The target was a bacterial protein containing a PIN domain. Its binding site was a largely helical surface, with aromatic and aliphatic side chains set among lysines and histidines.

Target sequence: MGLDLKPGDIIFLDTAPFIYFFKKHPEYFPALELFFNNLYETGAQAITSIITYIELTTHPARSGKHQLVRKYRDYLSHSENISLFPLNMDIADYVVDIRAKYHFKTPDAIQIGTAISCGADCIITNDKSWRRCEAIGVVLVEDL

Starting sequence of the 76-residue minibinder: SPYRNMDPSQRREAVREVQAEAFELEVEESVRRLRREGIEEPSAEEIVRVIEEEMEPIPESEKETEYADVRAVLAQ

Predicted complex (target, then binder):
Amino acid sequence: MGLDLKPGDIIFLDTAPFIYFFKKHPEYFPALELFFNNLYETGAQAITSIITYIELTTHPARSGKHQLVRKYRDYLSHSENISLFPLNMDIADYVVDIRAKYHFKTPDAIQIGTAISCGADCIITNDKSWRRCEAIGVVLVEDL
Amino acid sequence: SPYRNMDPSQRREAVREVQAEAFELEVEESVRRLRREGIEEPSAEEIVRVIEEEMEPIPESEKETEYADVRAVLAQ
Repeated sequence: MGLDLKPGDIIFLDTAPFIYFFKKHPEYFPALELFFNNLYETGAQAITSIITYIELTTHPARSGKHQLVRKYRDYLSHSENISLFPLNMDIADYVVDIRAKYHFKTPDAIQIGTAISCGADCIITNDKSWRRCEAIGVVLVEDL
Repeated sequence: SPYRNMDPSQRREAVREVQAEAFELEVEESVRRLRREGIEEPSAEEIVRVIEEEMEPIPESEKETEYADVRAVLAQ
């Protein structure tokens, strides 16, 4: 099992894949390490939203770990195969539609709306409830 | 930009640095929790226990390495 990446694929990553990868989650890290290695080797692209930046860095920032915050920012912003998308009005229109139709909370709707607006082929998340969104394919981290 | 096109070795090193700093933060947070609960000088074993309560258990074969890493953080 695993996601077969090819050049030109665009994969949206929720926050959990990054957390599991950087904290070396005992169950999910091996598959995520393989995913990121394949991403770089195939030239497929990962995208994520400003919500991922906020969620990944709030705890380090609260703890005064400003160098760690900068390293997370640099990784998300400067990795060749990873793009971080800020919220803008075009994305916000998708977020409104996602919330109205599927009743997601705003942070989740920003993730999903960004994925759709920016042309992701699928989303990787740990949250099974995202599967109710019929507008885009959802892959669970546990199924990598 | 010196950060835009990391080669594979540079990417692996950057990841290892983030992972190490993230672990240090988990230890510090666990120490704060234990001190709030009345344990002023938590042992490495107590800290690992708190970390394990919030995630899946560390395999037995890796526990000694994890304890050594926690002790190194506490010695700073």

All structures and outcomes described here were computed rather than measured, so they remain plausible but unverified predictions.

The binder initially engaged the site mainly through its first helix. Its Val15, Val18 and Leu25 supplied nonpolar packing, its Gln19 hydrogen-bonded to the backbone of target Phe21, and its glutamates paired with target Lys23, Lys65 and Lys71. Each mutant was compared with the baseline, meaning the best design up to that point.

Relative to the starting baseline, p.Leu25Lys was predicted to disfavor complex formation. The binder's leucine had rested against target His59, Pro60 and Lys65, whereas the mutant could not be placed reliably. A positive charge beside Lys65 may have been a poor substitute for nonpolar packing, and leucine stayed.

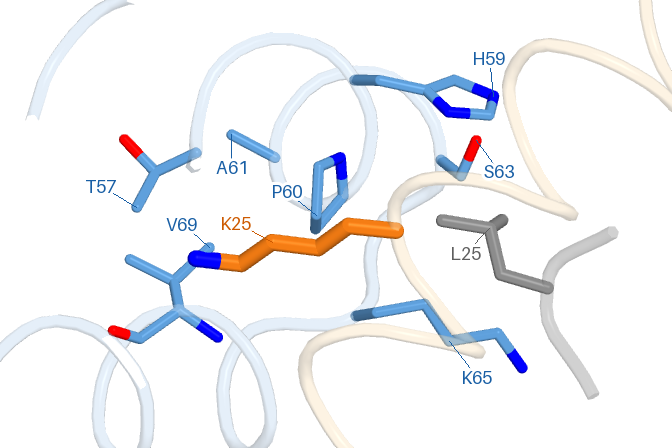
The p.Leu25Lys mutant is overlaid on the baseline pose, with the old side chain gray, the new one orange, and target residues including His59, Pro60 and Lys65 blue. In every panel, a dashed line is a polar contact in that particular model; some don't hold up in repeat predictions, and the text doesn't count them.

In the model, p.Val18Lys seemed unfavorable to binding. Valine had nestled among target Phe22, Lys71 and Tyr72, and with lysine no dependable binding arrangement emerged. Burying a charge among aromatic rings, next to another lysine, was probably costly. The mutation was dropped.

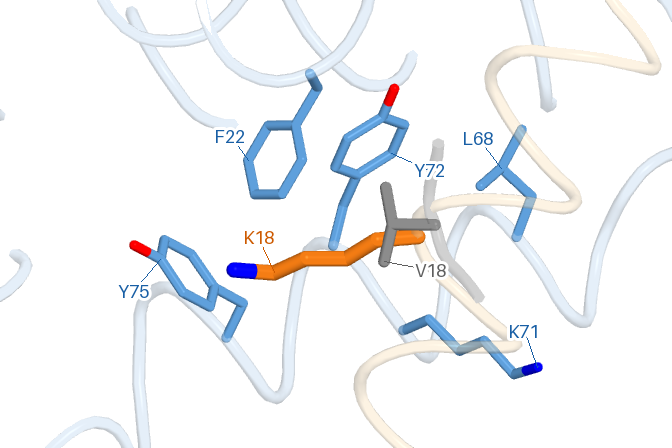
The p.Val18Lys mutant is overlaid on the baseline pose near target Phe22, Lys71, Tyr72 and Tyr75.

The p.Glu29Asp mutant was predicted to bind better. Glutamate had leaned on target His59 and hydrogen-bonded to Ser63; the shorter aspartate both touched and hydrogen-bonded to His59. That geometry may have suited the carboxylate, even though binder Glu26 lost its salt bridge to target Lys23. This mutant became the baseline.

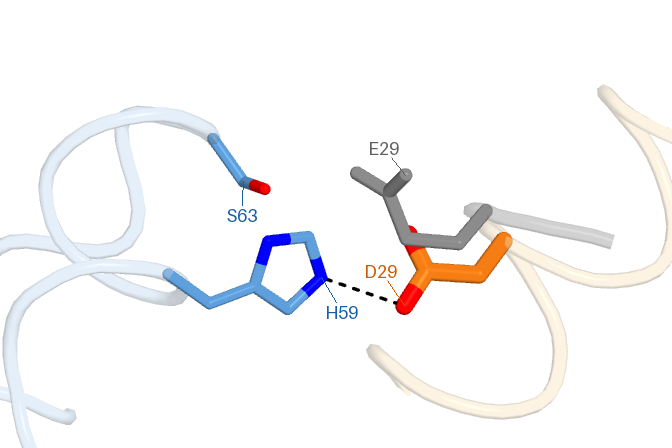
The p.Glu29Asp mutation is shown beside target His59 and Ser63.

Modeled next was p.Val18Ile, which appeared to enhance binding. Isoleucine kept valine's contacts with target Phe22, Lys71 and Tyr72 and also reached Tyr75, suggesting that its extra carbon filled the aromatic patch more completely. Binder Met6 also met target Asp74. The mutation was kept.

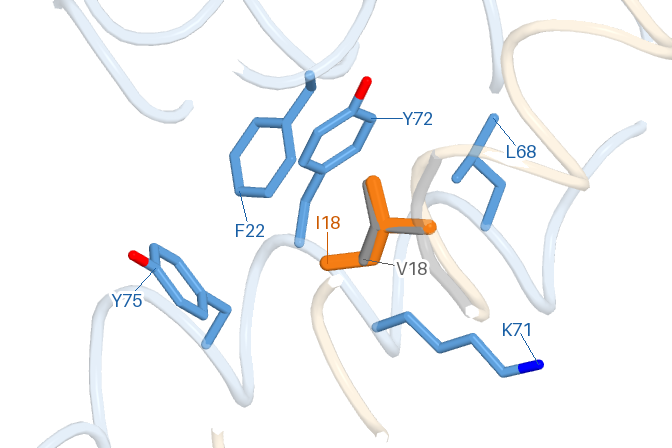
The p.Val18Ile mutation is shown among target Phe22, Lys71, Tyr72 and Tyr75.

Against that baseline, p.Arg4Glu was computed to favor complex formation, and it was carried forward. This binder loop position lost a backbone hydrogen bond to target His78 and now only grazed it, which did not explain the gain. The benefit may have been indirect: binder Asn5 settled against His78, and binder Glu26 regained its salt bridge to target Lys23.

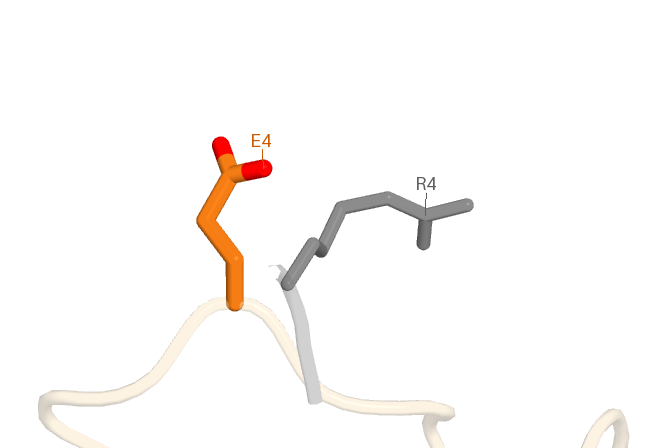
The p.Arg4Glu mutation is shown with no target residue near enough to draw.

Placed in the baseline, p.Glu26Trp seemed strongly unfavorable to predicted binding. The salt bridge with target Lys23 gave way to packing against that lysine, and the binder shifted, bringing its Pro8 onto target Tyr40. The shift suggested that the bulky indole ring was hard to accommodate. Glutamate was retained.

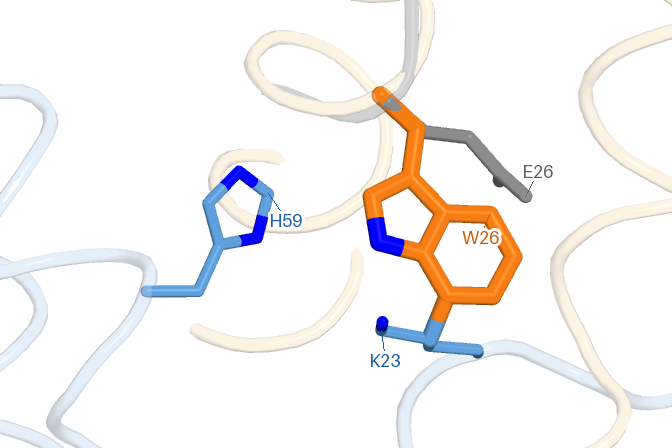
The p.Glu26Trp mutation is shown beside target Lys23 and His59.

The p.Ala22Lys mutant was expected to bind far worse and was discarded. Alanine, in the binder's first helix, had only brushed target Phe22, Leu68 and Tyr72, yet the mutant had no convincing placement. Those light contacts probably marked a tight, nonpolar space unsuited to a long, charged side chain.

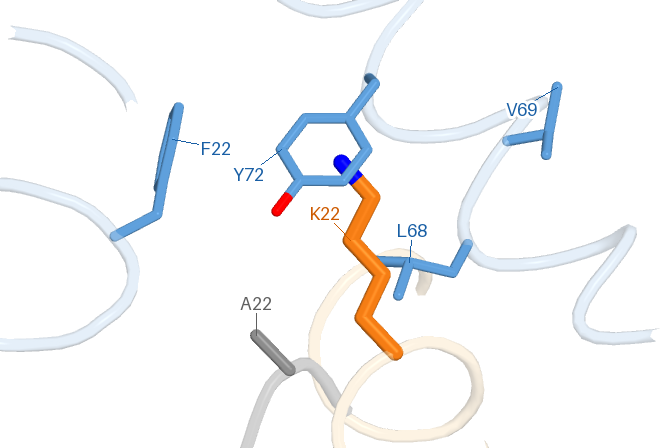
The p.Ala22Lys mutant is overlaid on the baseline pose near target Phe22, Leu68, Val69 and Tyr72.

When p.Glu56Gly was modeled, it appeared to enhance binding. The binder's loop glutamate had lain against target His25 and Pro26, but also near the negative Glu27. Glycine gave up nearly all that contact while presumably relieving the repulsion, and neighboring binder Met55 gained a backbone hydrogen bond to His25. Although binder Asn5 and Met6 lost their packing on target His78 and Asp74, respectively, this became the baseline.

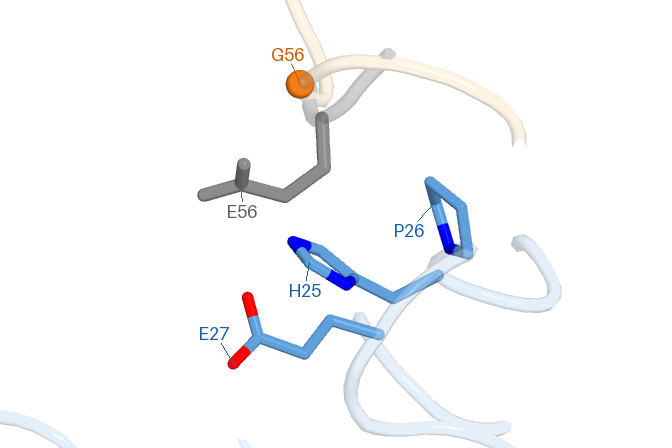
The p.Glu56Gly mutation is shown beside target His25, Pro26 and Glu27.

Relative to the baseline, p.Glu26Arg seemed to leave predicted complex formation about the same, and it was not adopted. Arginine replaced the salt bridge to target Lys23 with packing and a hydrogen bond to that residue's backbone, perhaps offsetting the closeness of two positive charges.

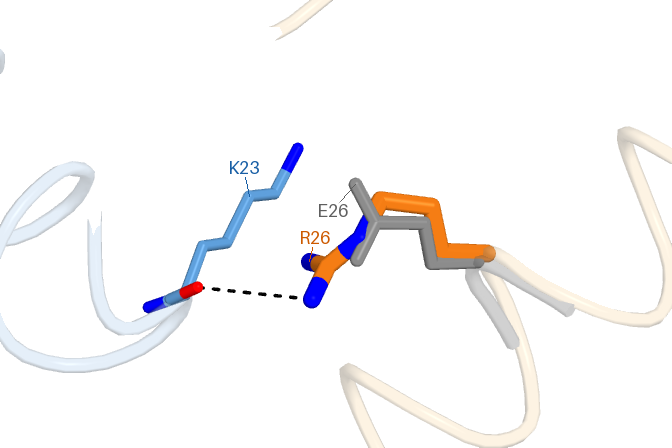
The p.Glu26Arg mutation is shown beside target Lys23.

In the model, p.Tyr3Phe/p.Leu25Glu seemed unfavorable to binding. The binder's tyrosine had touched target Asp74 and His78, with a backbone hydrogen bond to the latter; phenylalanine simply lay against Tyr75 and His78. Binder Glu25 traded leucine's packing on target His59 and Pro60 for hydrogen bonds to His59 and Ser63, and the salt bridge to target Lys23 disappeared. Lost nonpolar packing was a plausible cause, but neither mutation was tested alone. Both were dropped.

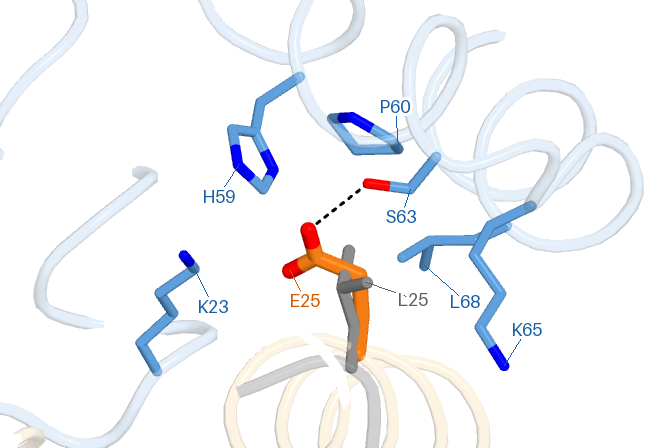
The p.Leu25Glu mutation is shown among target His59, Pro60, Ser63 and Lys65.

The p.Asn5Asp mutant was predicted to bind about as well as the baseline. Aspartate sat more closely against target His78 and Glu80 than asparagine had, while binder Tyr3 lost contact with target Asp74. These loop changes brought no evident advantage, so asparagine stayed.

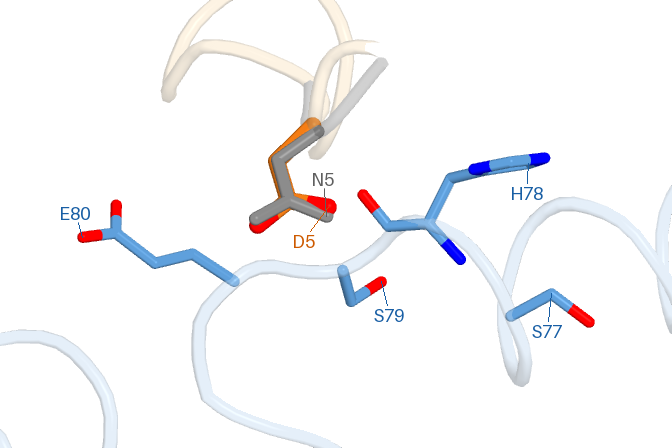
The p.Asn5Asp mutation is shown near target His78, Ser79 and Glu80.

Modeling p.Arg32Val appeared to leave binding essentially unaffected. Arginine had only skimmed target Ser63, and valine made no lasting target contact, suggesting that this position contributed little. Binder Tyr3 lost its packing on target His78 without apparent cost. The baseline stood.

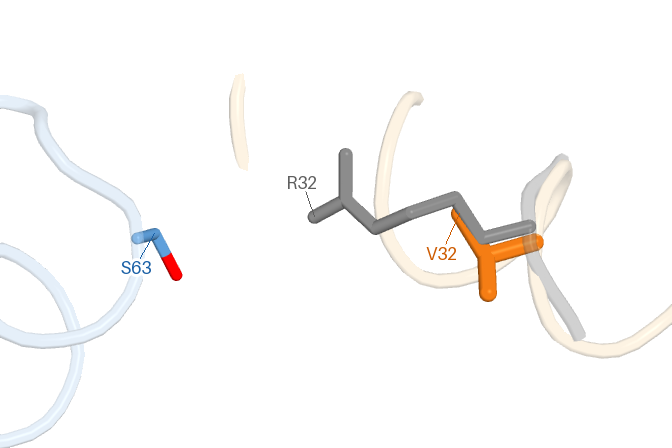
The p.Arg32Val mutation is shown near target Ser63.

Compared with the baseline, p.Arg32Lys made little difference to computed complex formation and was set aside. Lysine preserved the charge but not arginine's faint contact with target Ser63. Elsewhere, binder Asn5 and Met6 took over from Tyr3 against target His78 and Asp74.

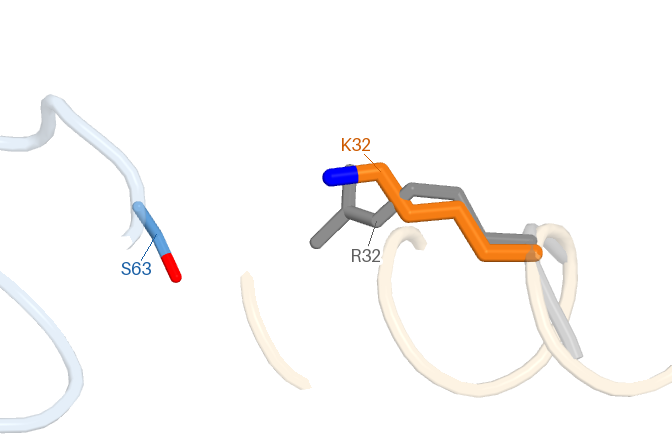
The p.Arg32Lys mutation is shown near target Ser63.

It seemed that p.Glu28Leu was inconsequential for predicted binding. Glutamate had formed a salt bridge with target Lys65, which leucine scarcely reached. Salt bridges at protein surfaces often yield little because water competes for both charges, and that may have applied here. Glutamate remained.

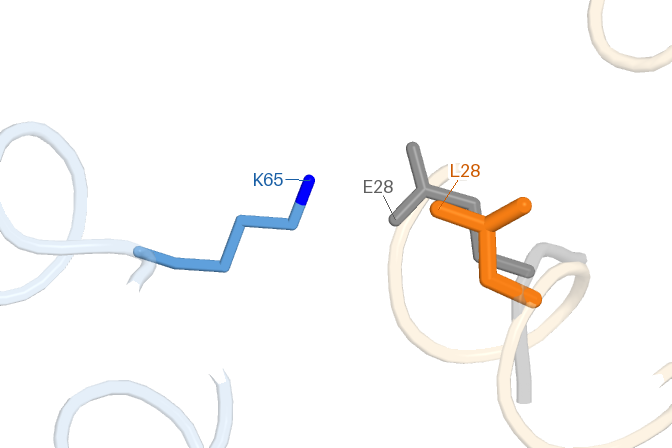
The p.Glu28Leu mutation is shown beside target Lys65.

The p.Ala14Leu/p.Glu21Leu mutant was predicted to bind better and became the baseline. Where alanine had made no persistent contact, binder Leu14 reached target Lys71, Asp74 and Tyr75. Binder Leu21 surrendered the salt bridge to Lys71, kept its packing on target Leu68 and Lys71, and added Gln67. Together they probably extended the helix's nonpolar face, though their separate contributions were unresolved.

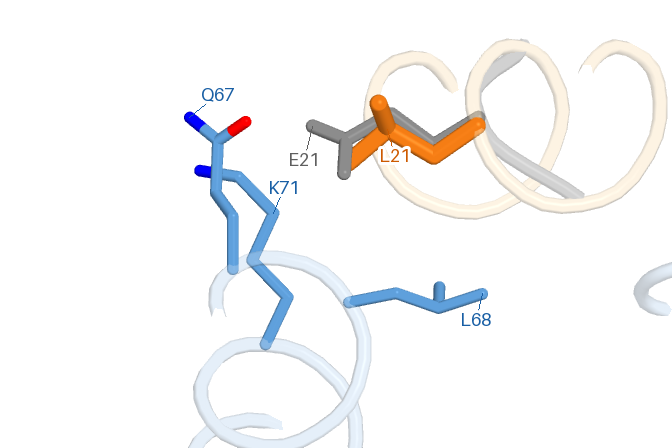
The p.Glu21Leu mutation is shown beside target Gln67, Leu68 and Lys71.

Modeled on that baseline, p.Arg11Gln appeared to leave binding much the same. Arginine had rested on target Tyr40, while glutamine touched Tyr75 and Ser79 and hydrogen-bonded to Asn81. One set of target contacts apparently substituted for the other, and the mutation was not kept.

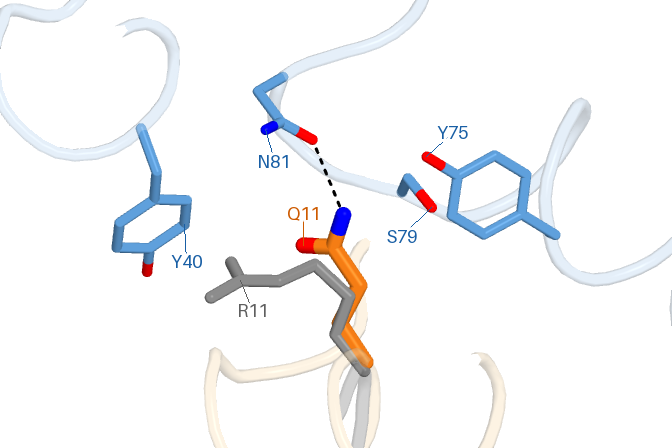
The p.Arg11Gln mutation is shown among target Tyr40, Tyr75, Ser79 and Asn81.

Relative to the baseline, p.Val15Ile/p.Glu26Ala seemed to leave predicted complex formation about the same. Isoleucine touched target Phe21, Phe22 and Tyr75 just as valine had, while alanine lost glutamate's packing and salt bridge with target Lys23. That bridge looked dispensable, although compensation between the mutations could not be excluded. Neither was adopted.

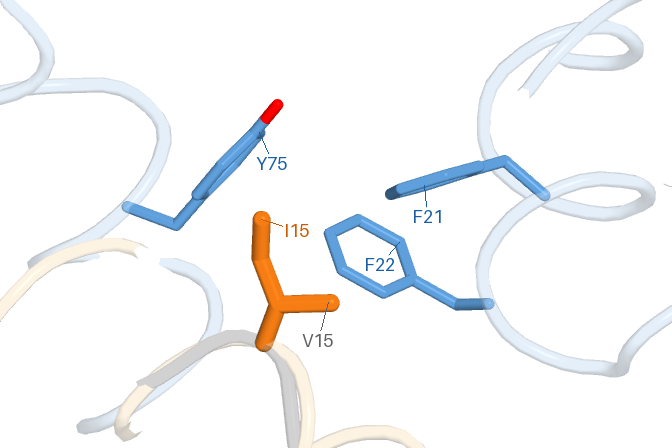
The p.Val15Ile mutation is shown among target Phe21, Phe22 and Tyr75.

The best design overall carried p.Arg4Glu/p.Ala14Leu/p.Val18Ile/p.Glu21Leu/p.Glu29Asp/p.Glu56Gly. It ranked far above the start in predicted binding, with a confidently modeled interface.

Final sequence: SPYENMDPSQRRELVREIQALAFELEVEDSVRRLRREGIEEPSAEEIVRVIEEEMGPIPESEKETEYADVRAVLAQ

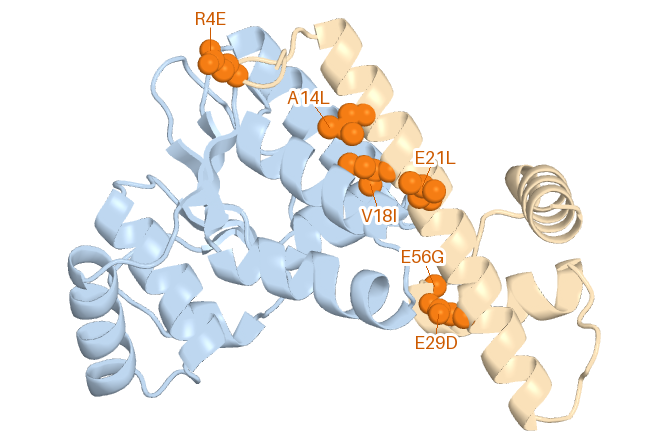
The whole final complex is shown with the target pale blue, the binder pale orange, and side chains differing from the start as orange spheres.

For this target, the predictions favored a binder helix with an extended nonpolar face. Binder Val15 and Ile18 covered the aromatic patch around target Phe22 and Tyr75, with isoleucine preferred to valine at position 18. Binder Leu14 and Leu21, favored as a pair, flanked target Lys71, while binder Leu25 covered target His59 and Pro60. A small residue appeared to suit binder position 22.

Around that face, the predictions preferred a short hydrogen-bonding aspartate at binder position 29, glycine over glutamate at 56 near target Glu27, and, for less clear reasons, glutamate at 4. Binder Gln19 kept its hydrogen bond to the target backbone and binder Glu17 its salt bridge to target Lys71, though neither was varied. Binder positions 5, 11, 28 and 32 tolerated the replacements tried. The predictions argued against lysine at binder positions 18, 22 or 25, bulky tryptophan at 26 and, less certainly, glutamate at 25.